Biochemist: The target is an Rrf2 family transcriptional regulator from Christensenella, possibly just one domain of it.

Target sequence: MKITTIYAAKILGYITQNGNSLTTAGEIVENVGISYQYCLKVMNEMKHAGILVSEQGCKGGYRLKTKPEDVSLYDILDLFEYSRSAEKEKEREGLENDPFNRFMKHIHEKEAEDLRHFTIRDVYGKESNIEKLIQEKLAMAK

Starting binder: DPDRAVEILLGLIIVRRLRYAFDESPSPGLRRRYRRAIVEMLARYGDNPAARRFLEERLRRLEARAA

This is the structural model for those sequences.
């Protein structure tokens, strides 16, 4: 698992616990413990993917585009682990009908369906419990 | 600590993805990748009792594939 994936989740967690209000990169850096430039890189990737939005100006910052209960852990993995750009490259090259690529697409669709209700709110909510989340979200699937 | 919890949960989702792939198309290569992912998660997060129980159960089921 990439370190970027972990920090992306922590950034989203901090914004969620801050009430999904506009949050500056400076606030995030201070609480997540990453460099300012690295924080901007990760947040801009999430902005381009439609997970975050930003507002300009001295009172600007970043927030989740949707509610925390609408942002799944799968969305984070899809962006940072599964290389969404690499999948689009395979489609442009006409490789989408290759048996391995079709198999991996099937696995992606299966995982996305299973995880659509496993959200940032579930982890960063007041009553979050890792044992309960494992049992309810992970152990019951197949 | 939710930051630690999210690390564990993301890792467990990746382990489950490998299980789906192995279940769908069993091969020695996918078995090795799936086992390695479980063992690496145990080494990193095995101090968490819930993660350890989940990972040890998955490893036991994988090793019993000939039964």
């Amino acid at each position: 698992m990439k370190i970027t994936t972990i920090y992306a989740a922590k950034i989203l967690g901090y914004i969620t616990q801050n009430g999904n209000s506009l949050t500056t990169a400076g606030e995030i850096v201070e609480n997540v413990g990453i460099s300012y430039q690295y924080c901007l890189k990760v947040m801009n990737e999430m902005k381009h993917a439609g997970i975050l939005v930003s507002e300009q100006g001295c009172k600007g910052g970043y927030r989740l585009k949707t509610k925390p209960e609408d942002v799944s852990l799968y969305d984070i993995l899809d962006l940072f682990e599964y290389s969404r750009s690499a999948e689009k490259e395979k489609e442009r090259e006409g490789l989408e009908n290759d048996p391995f690529n079709r198999f991996m697409k099937h696995i992606h669709e299966k995982e996305a369906e299973d995880l659509r209700h496993f959200t940032i709110r579930d982890v960063y909510g007041k009553e979050s419990n890792i044992e309960k989340l494992i049992q309810e979200k992970l152990a019951m699937a197949k | 600590d939710p930051d630690r919890a999210v690390e564990i949960l993301l890792g467990l989702i990746i382990v489950r993805r490998l299980r789906y792939a192995f279940d769908e198309s069993p091969s020695p290569g996918l078995r090795r990748r799936y086992r390695r992912a479980i063992v690496e998660m145990l080494a990193r997060y095995g101090d968490n009792p819930a993660a350890r129980r989940f990972l040890e159960e998955r490893l036991r089921r994988l090793e019993a594939r000939a039964a």

Structural biologist: Every structure and binding outcome here is a prediction, with no measured affinity behind it.

Biochemist: What do the binder swaps D3Y and S25D do?

Structural biologist: They are predicted to impair binding greatly, so the starting design remains our template. Asp3 hydrogen-bonds to the target's Tyr124; tyrosine gives that up and lies against the target's Lys10, Gly13 and Tyr14. Asp25 keeps serine's contact with the target's Phe103, but puts a charge beside that ring. Either swap could be costly.

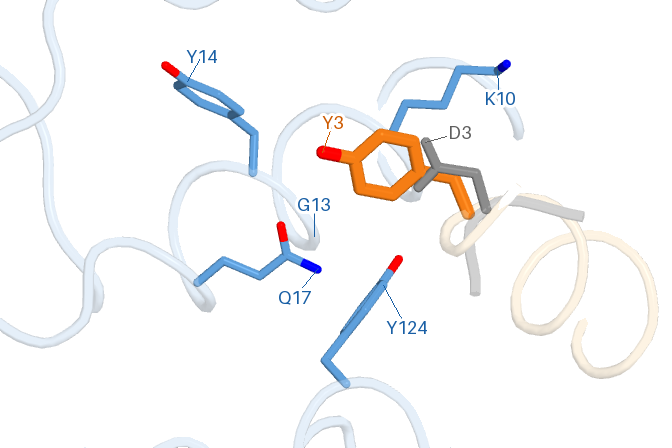
D3Y near the target's Lys10, Tyr14 and Tyr124, with the old side chain gray, the new one orange and target residues blue. Only one of the repeated predictions is pictured each time, with dashes for its possible hydrogen bonds; only those that persist from model to model count as bonds in the text.

Biochemist: What about P2L, L9T and I13V?

Structural biologist: That mutant is expected to be a much weaker binder, and has no reliable pose. In the template, Pro2 touches the target's Tyr124, while Leu9 and Ile13 flank its Phe118. Shrinking both, with polar threonine at 9, may weaken that hydrophobic packing.

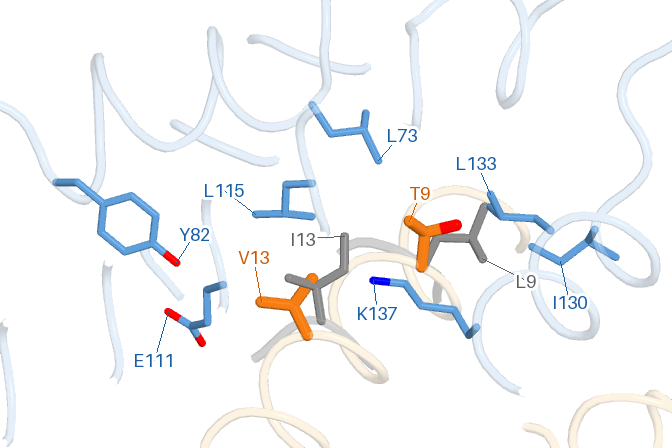
L9T and I13V with the target's Leu73, Leu115, Ile130 and Leu133.

Biochemist: And V6F with S25D?

Structural biologist: The pair is computed to be strongly unfavorable, leaving the binder's placement uncertain. Val6 fits against the target's Ala9, Val123 and Tyr124, where a ring may be too big. Asp25 is present again, though, so I can't single out phenylalanine.

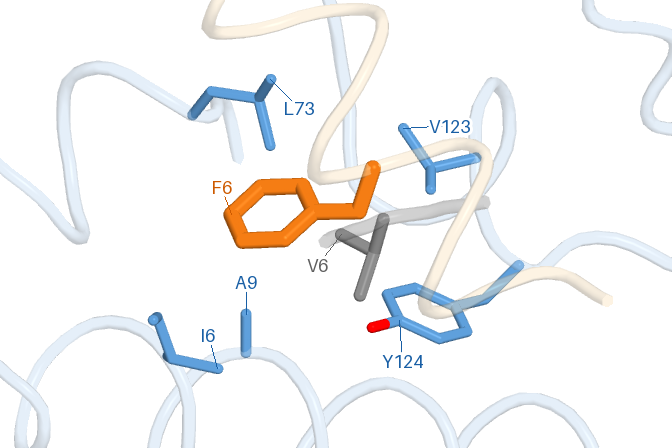
V6F beside the target's Ala9, Val123 and Tyr124.

Biochemist: How do L9I, R16K and R19Q fare?

Structural biologist: They are predicted to impair binding. Isoleucine, branched nearer the backbone, loses Leu9's contact with the target's Leu133. Lys16 still bonds to the target's backbone and adds a salt bridge to its Asp114, while Gln19 drops arginine's hydrogen bond to the target's Ala141 backbone. The losses apparently outweigh the gains.

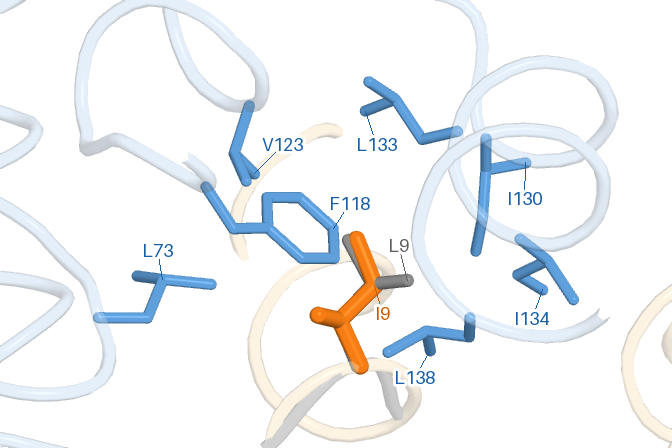
L9I among the target's Phe118, Val123, Ile130 and Leu133.

Biochemist: Suppose we make P2I, E24L and F54I.

Structural biologist: By the model, that mutant is far less likely to bind, and it can't be placed with confidence. The swaps remove proline's contact with the target's Tyr124, Glu24's salt bridge to its Lys110, and a third-helix ring resting on its Ile134 and Leu138. Their effects can't be separated.

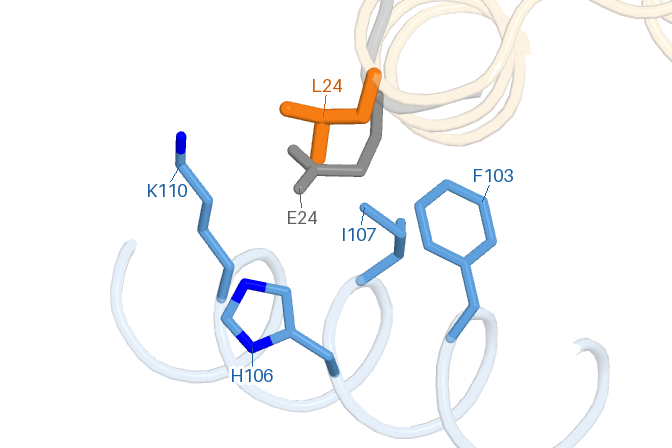
E24L near the target's Phe103, Ile107 and Lys110.

Biochemist: What happens with R17F, R19Q and F54L?

Structural biologist: A much weaker binder is expected, with no dependable pose. The template's Arg17 hydrogen-bonds to the target's His108 and pairs with its Glu111, and phenylalanine can do neither. Arg19's backbone bond and Phe54's packing are disturbed at the same time.

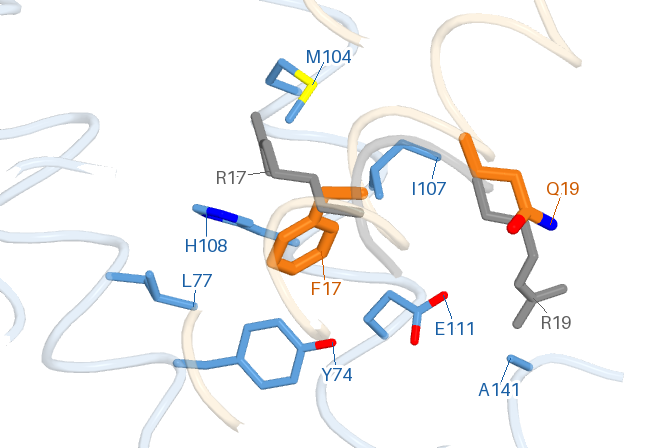
R17F and R19Q with the target's His108, Glu111 and Ala141.

Biochemist: Next, L9A, E24A and A50P?

Structural biologist: These are computed to be highly unfavorable, and no clear complex emerges. Alanine probably leaves a cavity where Leu9 meets the target's Phe118, Val123, Ile130 and Leu133. Glu24's charge goes too, and proline may distort the binder's third helix beside the target's Glu131.

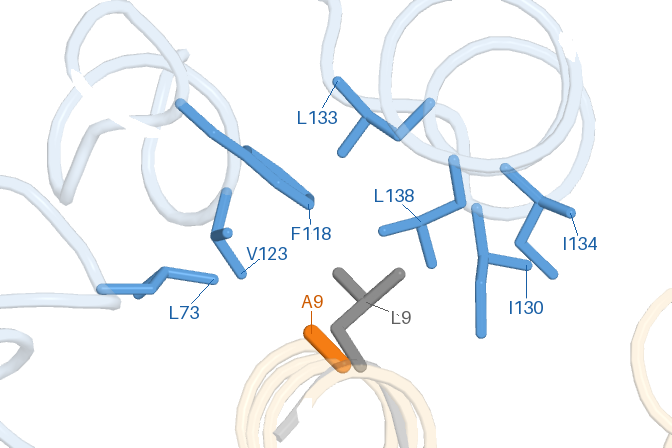
L9A laid onto the template's pose, among the target's Phe118, Val123, Ile130 and Leu133.

Biochemist: And V6H with L12I?

Structural biologist: They are predicted to impair binding severely, leaving the pose unresolved. Histidine brings a polar ring into Val6's largely hydrophobic site, and isoleucine reshapes the side chain lying on the target's Ile134 and Leu138. Both rings at position 6 accompany large losses, which suggests limited room.

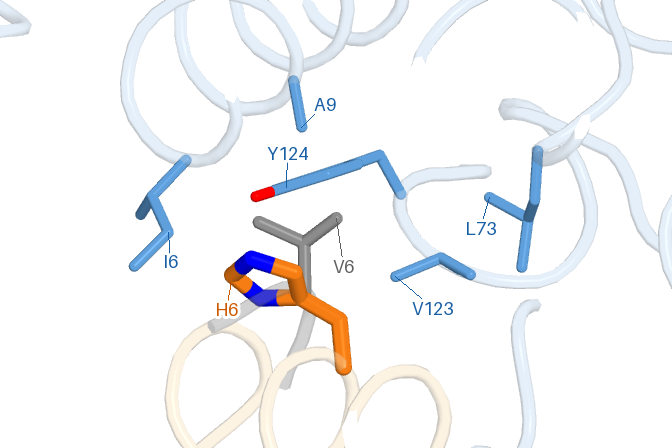
V6H beside the target's Ala9, Val123 and Tyr124.

Biochemist: What comes of L10Y and R17E?

Structural biologist: This mutant is much less likely to bind, by the model, which finds no convincing arrangement. Tyrosine may crowd the target's Met1, Leu73 and Leu77, where Leu10 sits. Glu17 reverses the charge facing the target's Glu111, plausibly turning attraction into repulsion.

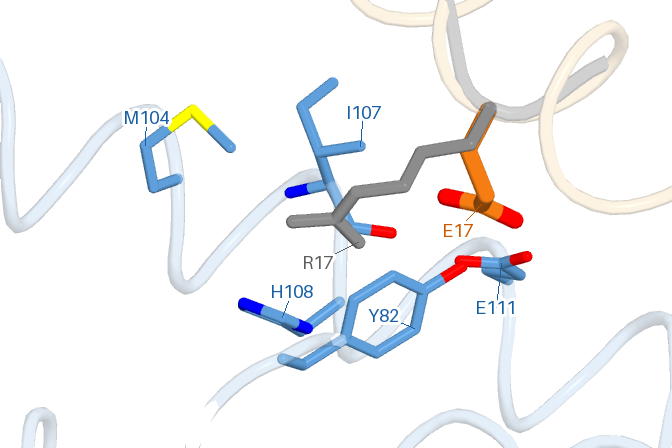
R17E laid onto the template's pose, near the target's His108 and Glu111.

Biochemist: How about A5D and E24M?

Structural biologist: The pair is predicted to improve binding, and this mutant becomes the template. Asp5 keeps alanine's contact with the target's Ile130. Met24 stays on the target's Phe103 but lets go of its Ile107 and Lys110. The binder's Pro2 gains the target's Val123, while Arg17 loses its hydrogen bond and salt bridge. These contacts don't explain the gain, although aspartate near a helix's start can stabilize it.

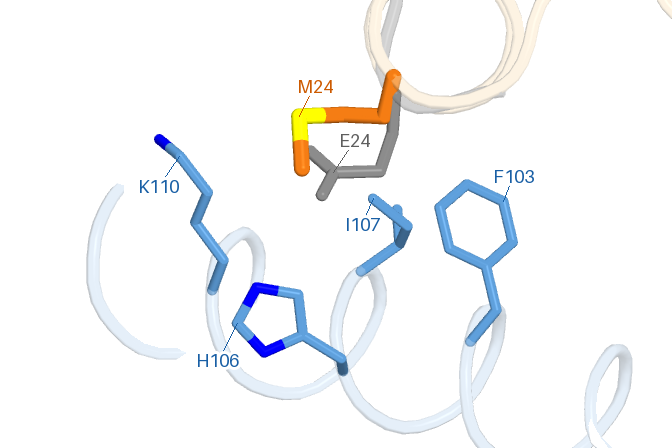
E24M near the target's Phe103, Ile107 and Lys110.

Biochemist: On that template, what do L9F and R19L do?

Structural biologist: They are computed to be very unfavorable. Phe9 keeps leucine's partners and also reaches the target's Ile134 and Leu138, but the binder's Leu10 and Ile13 lose the target's Leu73. The ring may be displacing its neighbors. Leu19 also forfeits arginine's hydrogen bond, now to the target's Lys142 backbone.

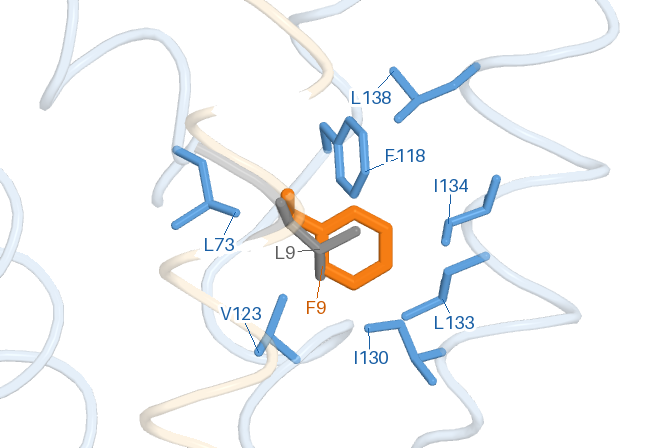
L9F among the target's Leu73, Phe118, Ile134 and Leu138.

Biochemist: And I14A with F54A?

Structural biologist: The result is expected to be a far weaker binder. Ile14 covers the target's Met1 and Leu77, whereas alanine only grazes its Glu111. Ala54 trades the target's Ile134 and Leu138 for its Met140. Uncovering both hydrophobic patches is the likely cost.

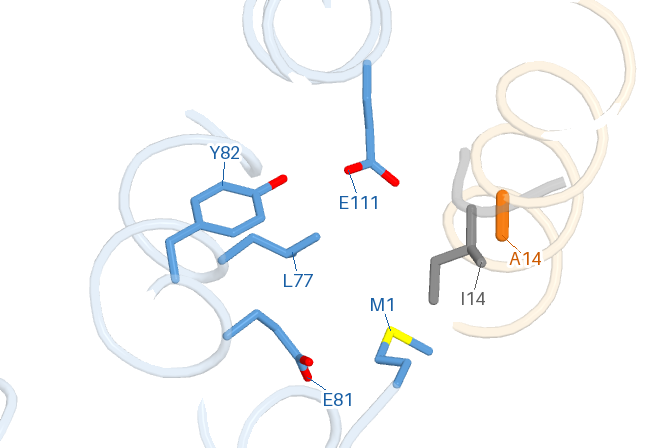
I14A near the target's Met1, Leu77 and Glu111.

Biochemist: What about L12Y and A51L?

Structural biologist: Binding is predicted to be badly impaired, and the pose is in doubt. Leu12 already lies on the target's Ile134 and Leu138, and the binder's Ala51 just brushes that same Ile134. Enlarging both could overfill the space.

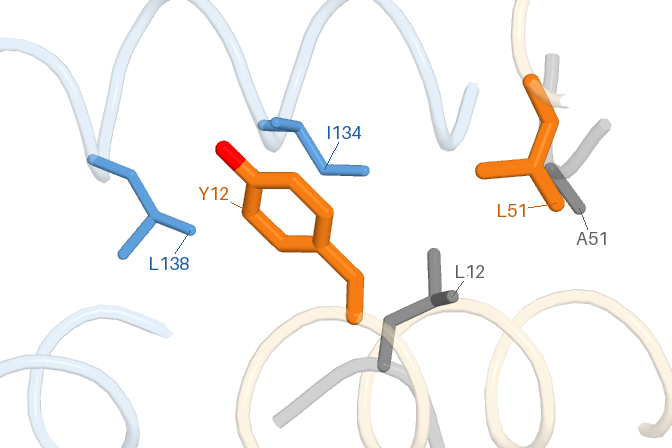
L12Y and A51L beside the target's Ile134 and Leu138.

Biochemist: Then I13H and R17L?

Structural biologist: By the model, binding is far less likely, with no settled position for the binder. Ile13 nestles among the target's Leu73, Leu77, Leu115 and Phe118, probably poor company for polar histidine. Leucine also removes Arg17's positive charge beside the target's Glu111.

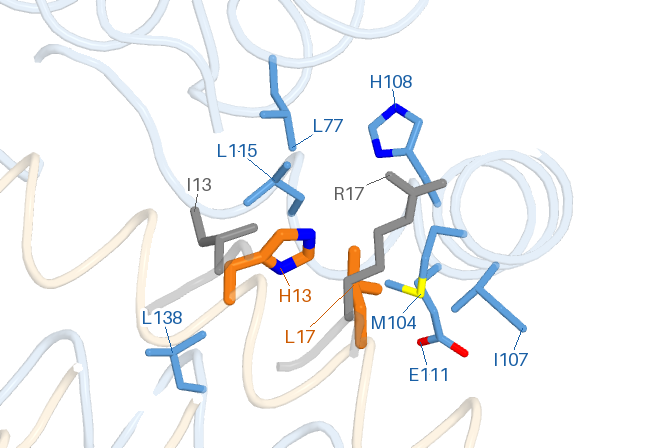
I13H and R17L with the target's Leu77, Glu111 and Leu115.

Biochemist: What do I13V, R19Q and R58H give?

Structural biologist: This mutant is expected to be a stronger binder, and takes over as template, keeping Asp5 and Met24. Val13 touches less than isoleucine but holds the target's Leu77, Leu115 and Phe118. Gln19 shifts the backbone hydrogen bond from the target's Lys142 to its Ala141 and meets its Met140. His58 also rests on that methionine, where arginine hardly reached the target. Better engagement of this tail may help, but no swap earns the credit alone: Val13 and Gln19 also appear in mutants predicted to be weaker.

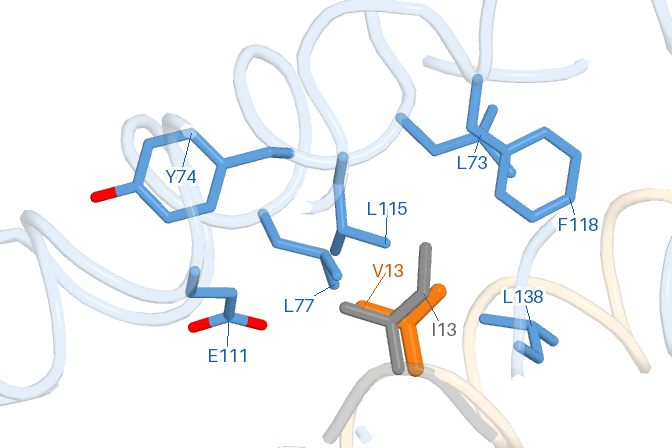
I13V among the target's Leu77, Leu115 and Phe118.

Biochemist: From there, E7K and Y20H?

Structural biologist: Together they are computed to be markedly unfavorable. Lys7 ends Glu7's salt bridge with the target's Lys10, though the binder's Asp3 picks one up. Tyr20 hydrogen-bonds to the target's His106 and spans its Ile107, Lys110, Ala141 and Lys142; the shorter histidine keeps only Lys110. Both losses could matter.

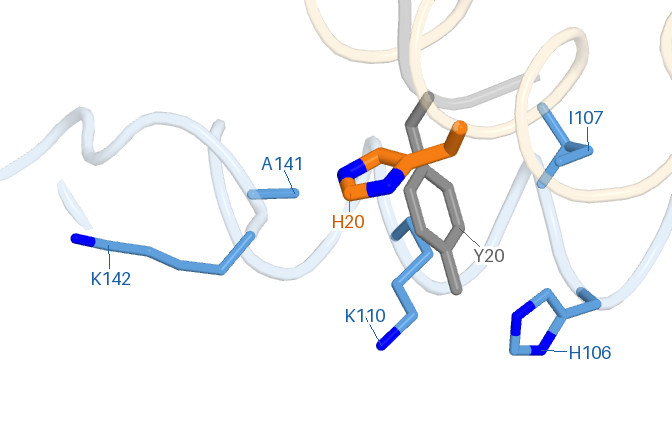
Y20H near the target's His106, Ile107, Lys110 and Lys142.

Biochemist: How do L9F, L12A and F54Y turn out?

Structural biologist: They are predicted to impair binding heavily. Phe9 leaves the target's Phe118, Val123 and Ile130 for its Leu73, Leu115, Leu133 and Leu138. Ala12 scarcely reaches that last leucine, while Tyr54 keeps phenylalanine's contacts. Shrinking position 12 evidently fails to compensate for a ring at 9.

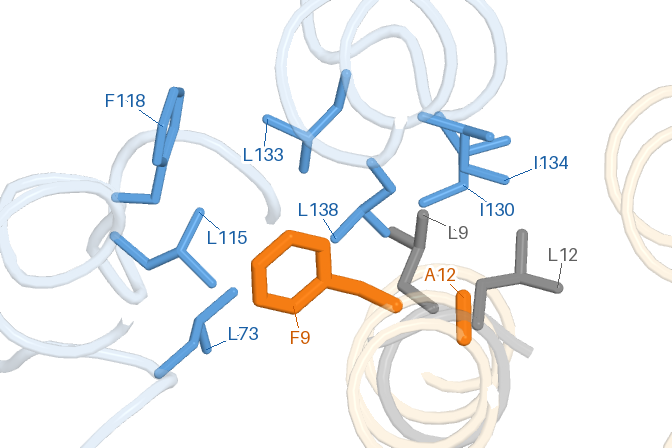
L9F and L12A with the target's Leu73, Phe118, Leu133 and Leu138.

Biochemist: And P2F with E7F?

Structural biologist: A much weaker binder is expected, and no trustworthy pose appears. Phe7 cannot make Glu7's salt bridge to the target's Lys10, and Phe2 replaces compact proline beside its Tyr124. Lost charge pairing or added bulk could be responsible.

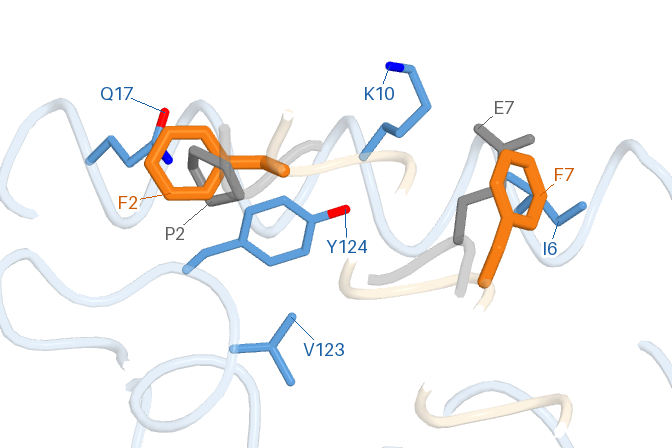
P2F and E7F near the target's Ile6, Lys10 and Tyr124.

Biochemist: Which design comes out best overall?

Structural biologist: The one carrying A5D, I13V, R19Q, E24M and R58H. It is predicted to bind far better than the starting design, with a confidently modelled interface.

Final binder: DPDRDVEILLGLVIVRRLQYAFDMSPSPGLRRRYRRAIVEMLARYGDNPAARRFLEEHLRRLEARAA

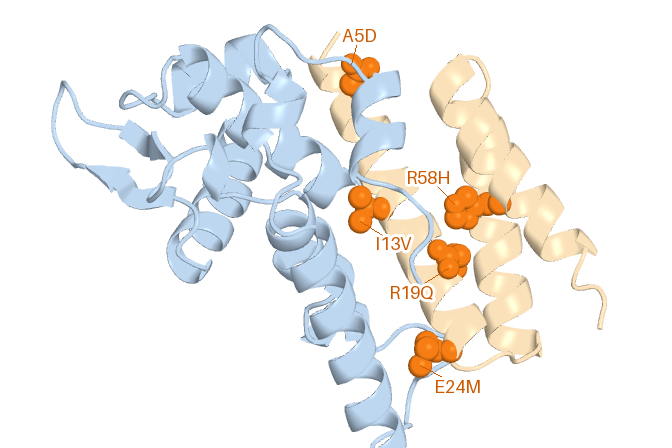
The final complex, target pale blue and binder pale orange, with side chains that differ from the start as orange spheres.

Biochemist: So what does this target want from a binder?

Structural biologist: The predictions favor a helix with an aliphatic face: valine at 6, leucine at 9, 10 and 12, valine or isoleucine at 13, and isoleucine at 14. These cover the target's hydrophobic surface around Leu77, Phe118, Val123 and Ile130, with the binder's Phe54 adding cover over the target's Ile134 and Leu138.

Around that core, they favor complementary charges: the binder's Glu7 facing the target's Lys10, Arg16 facing its Asp114, and Arg17 facing its Glu111. The binder's Asp3 and Tyr20 supply hydrogen bonds, and Gln19 and His58 engage the target's tail. Asp5 and Met24 belong to the favored set, for less clear reasons.

The predictions argue against rings or alanines in the aliphatic face, and against removing or reversing the charges at 7 and 17. Because every mutant combines swaps, each preference at a single position remains an inference.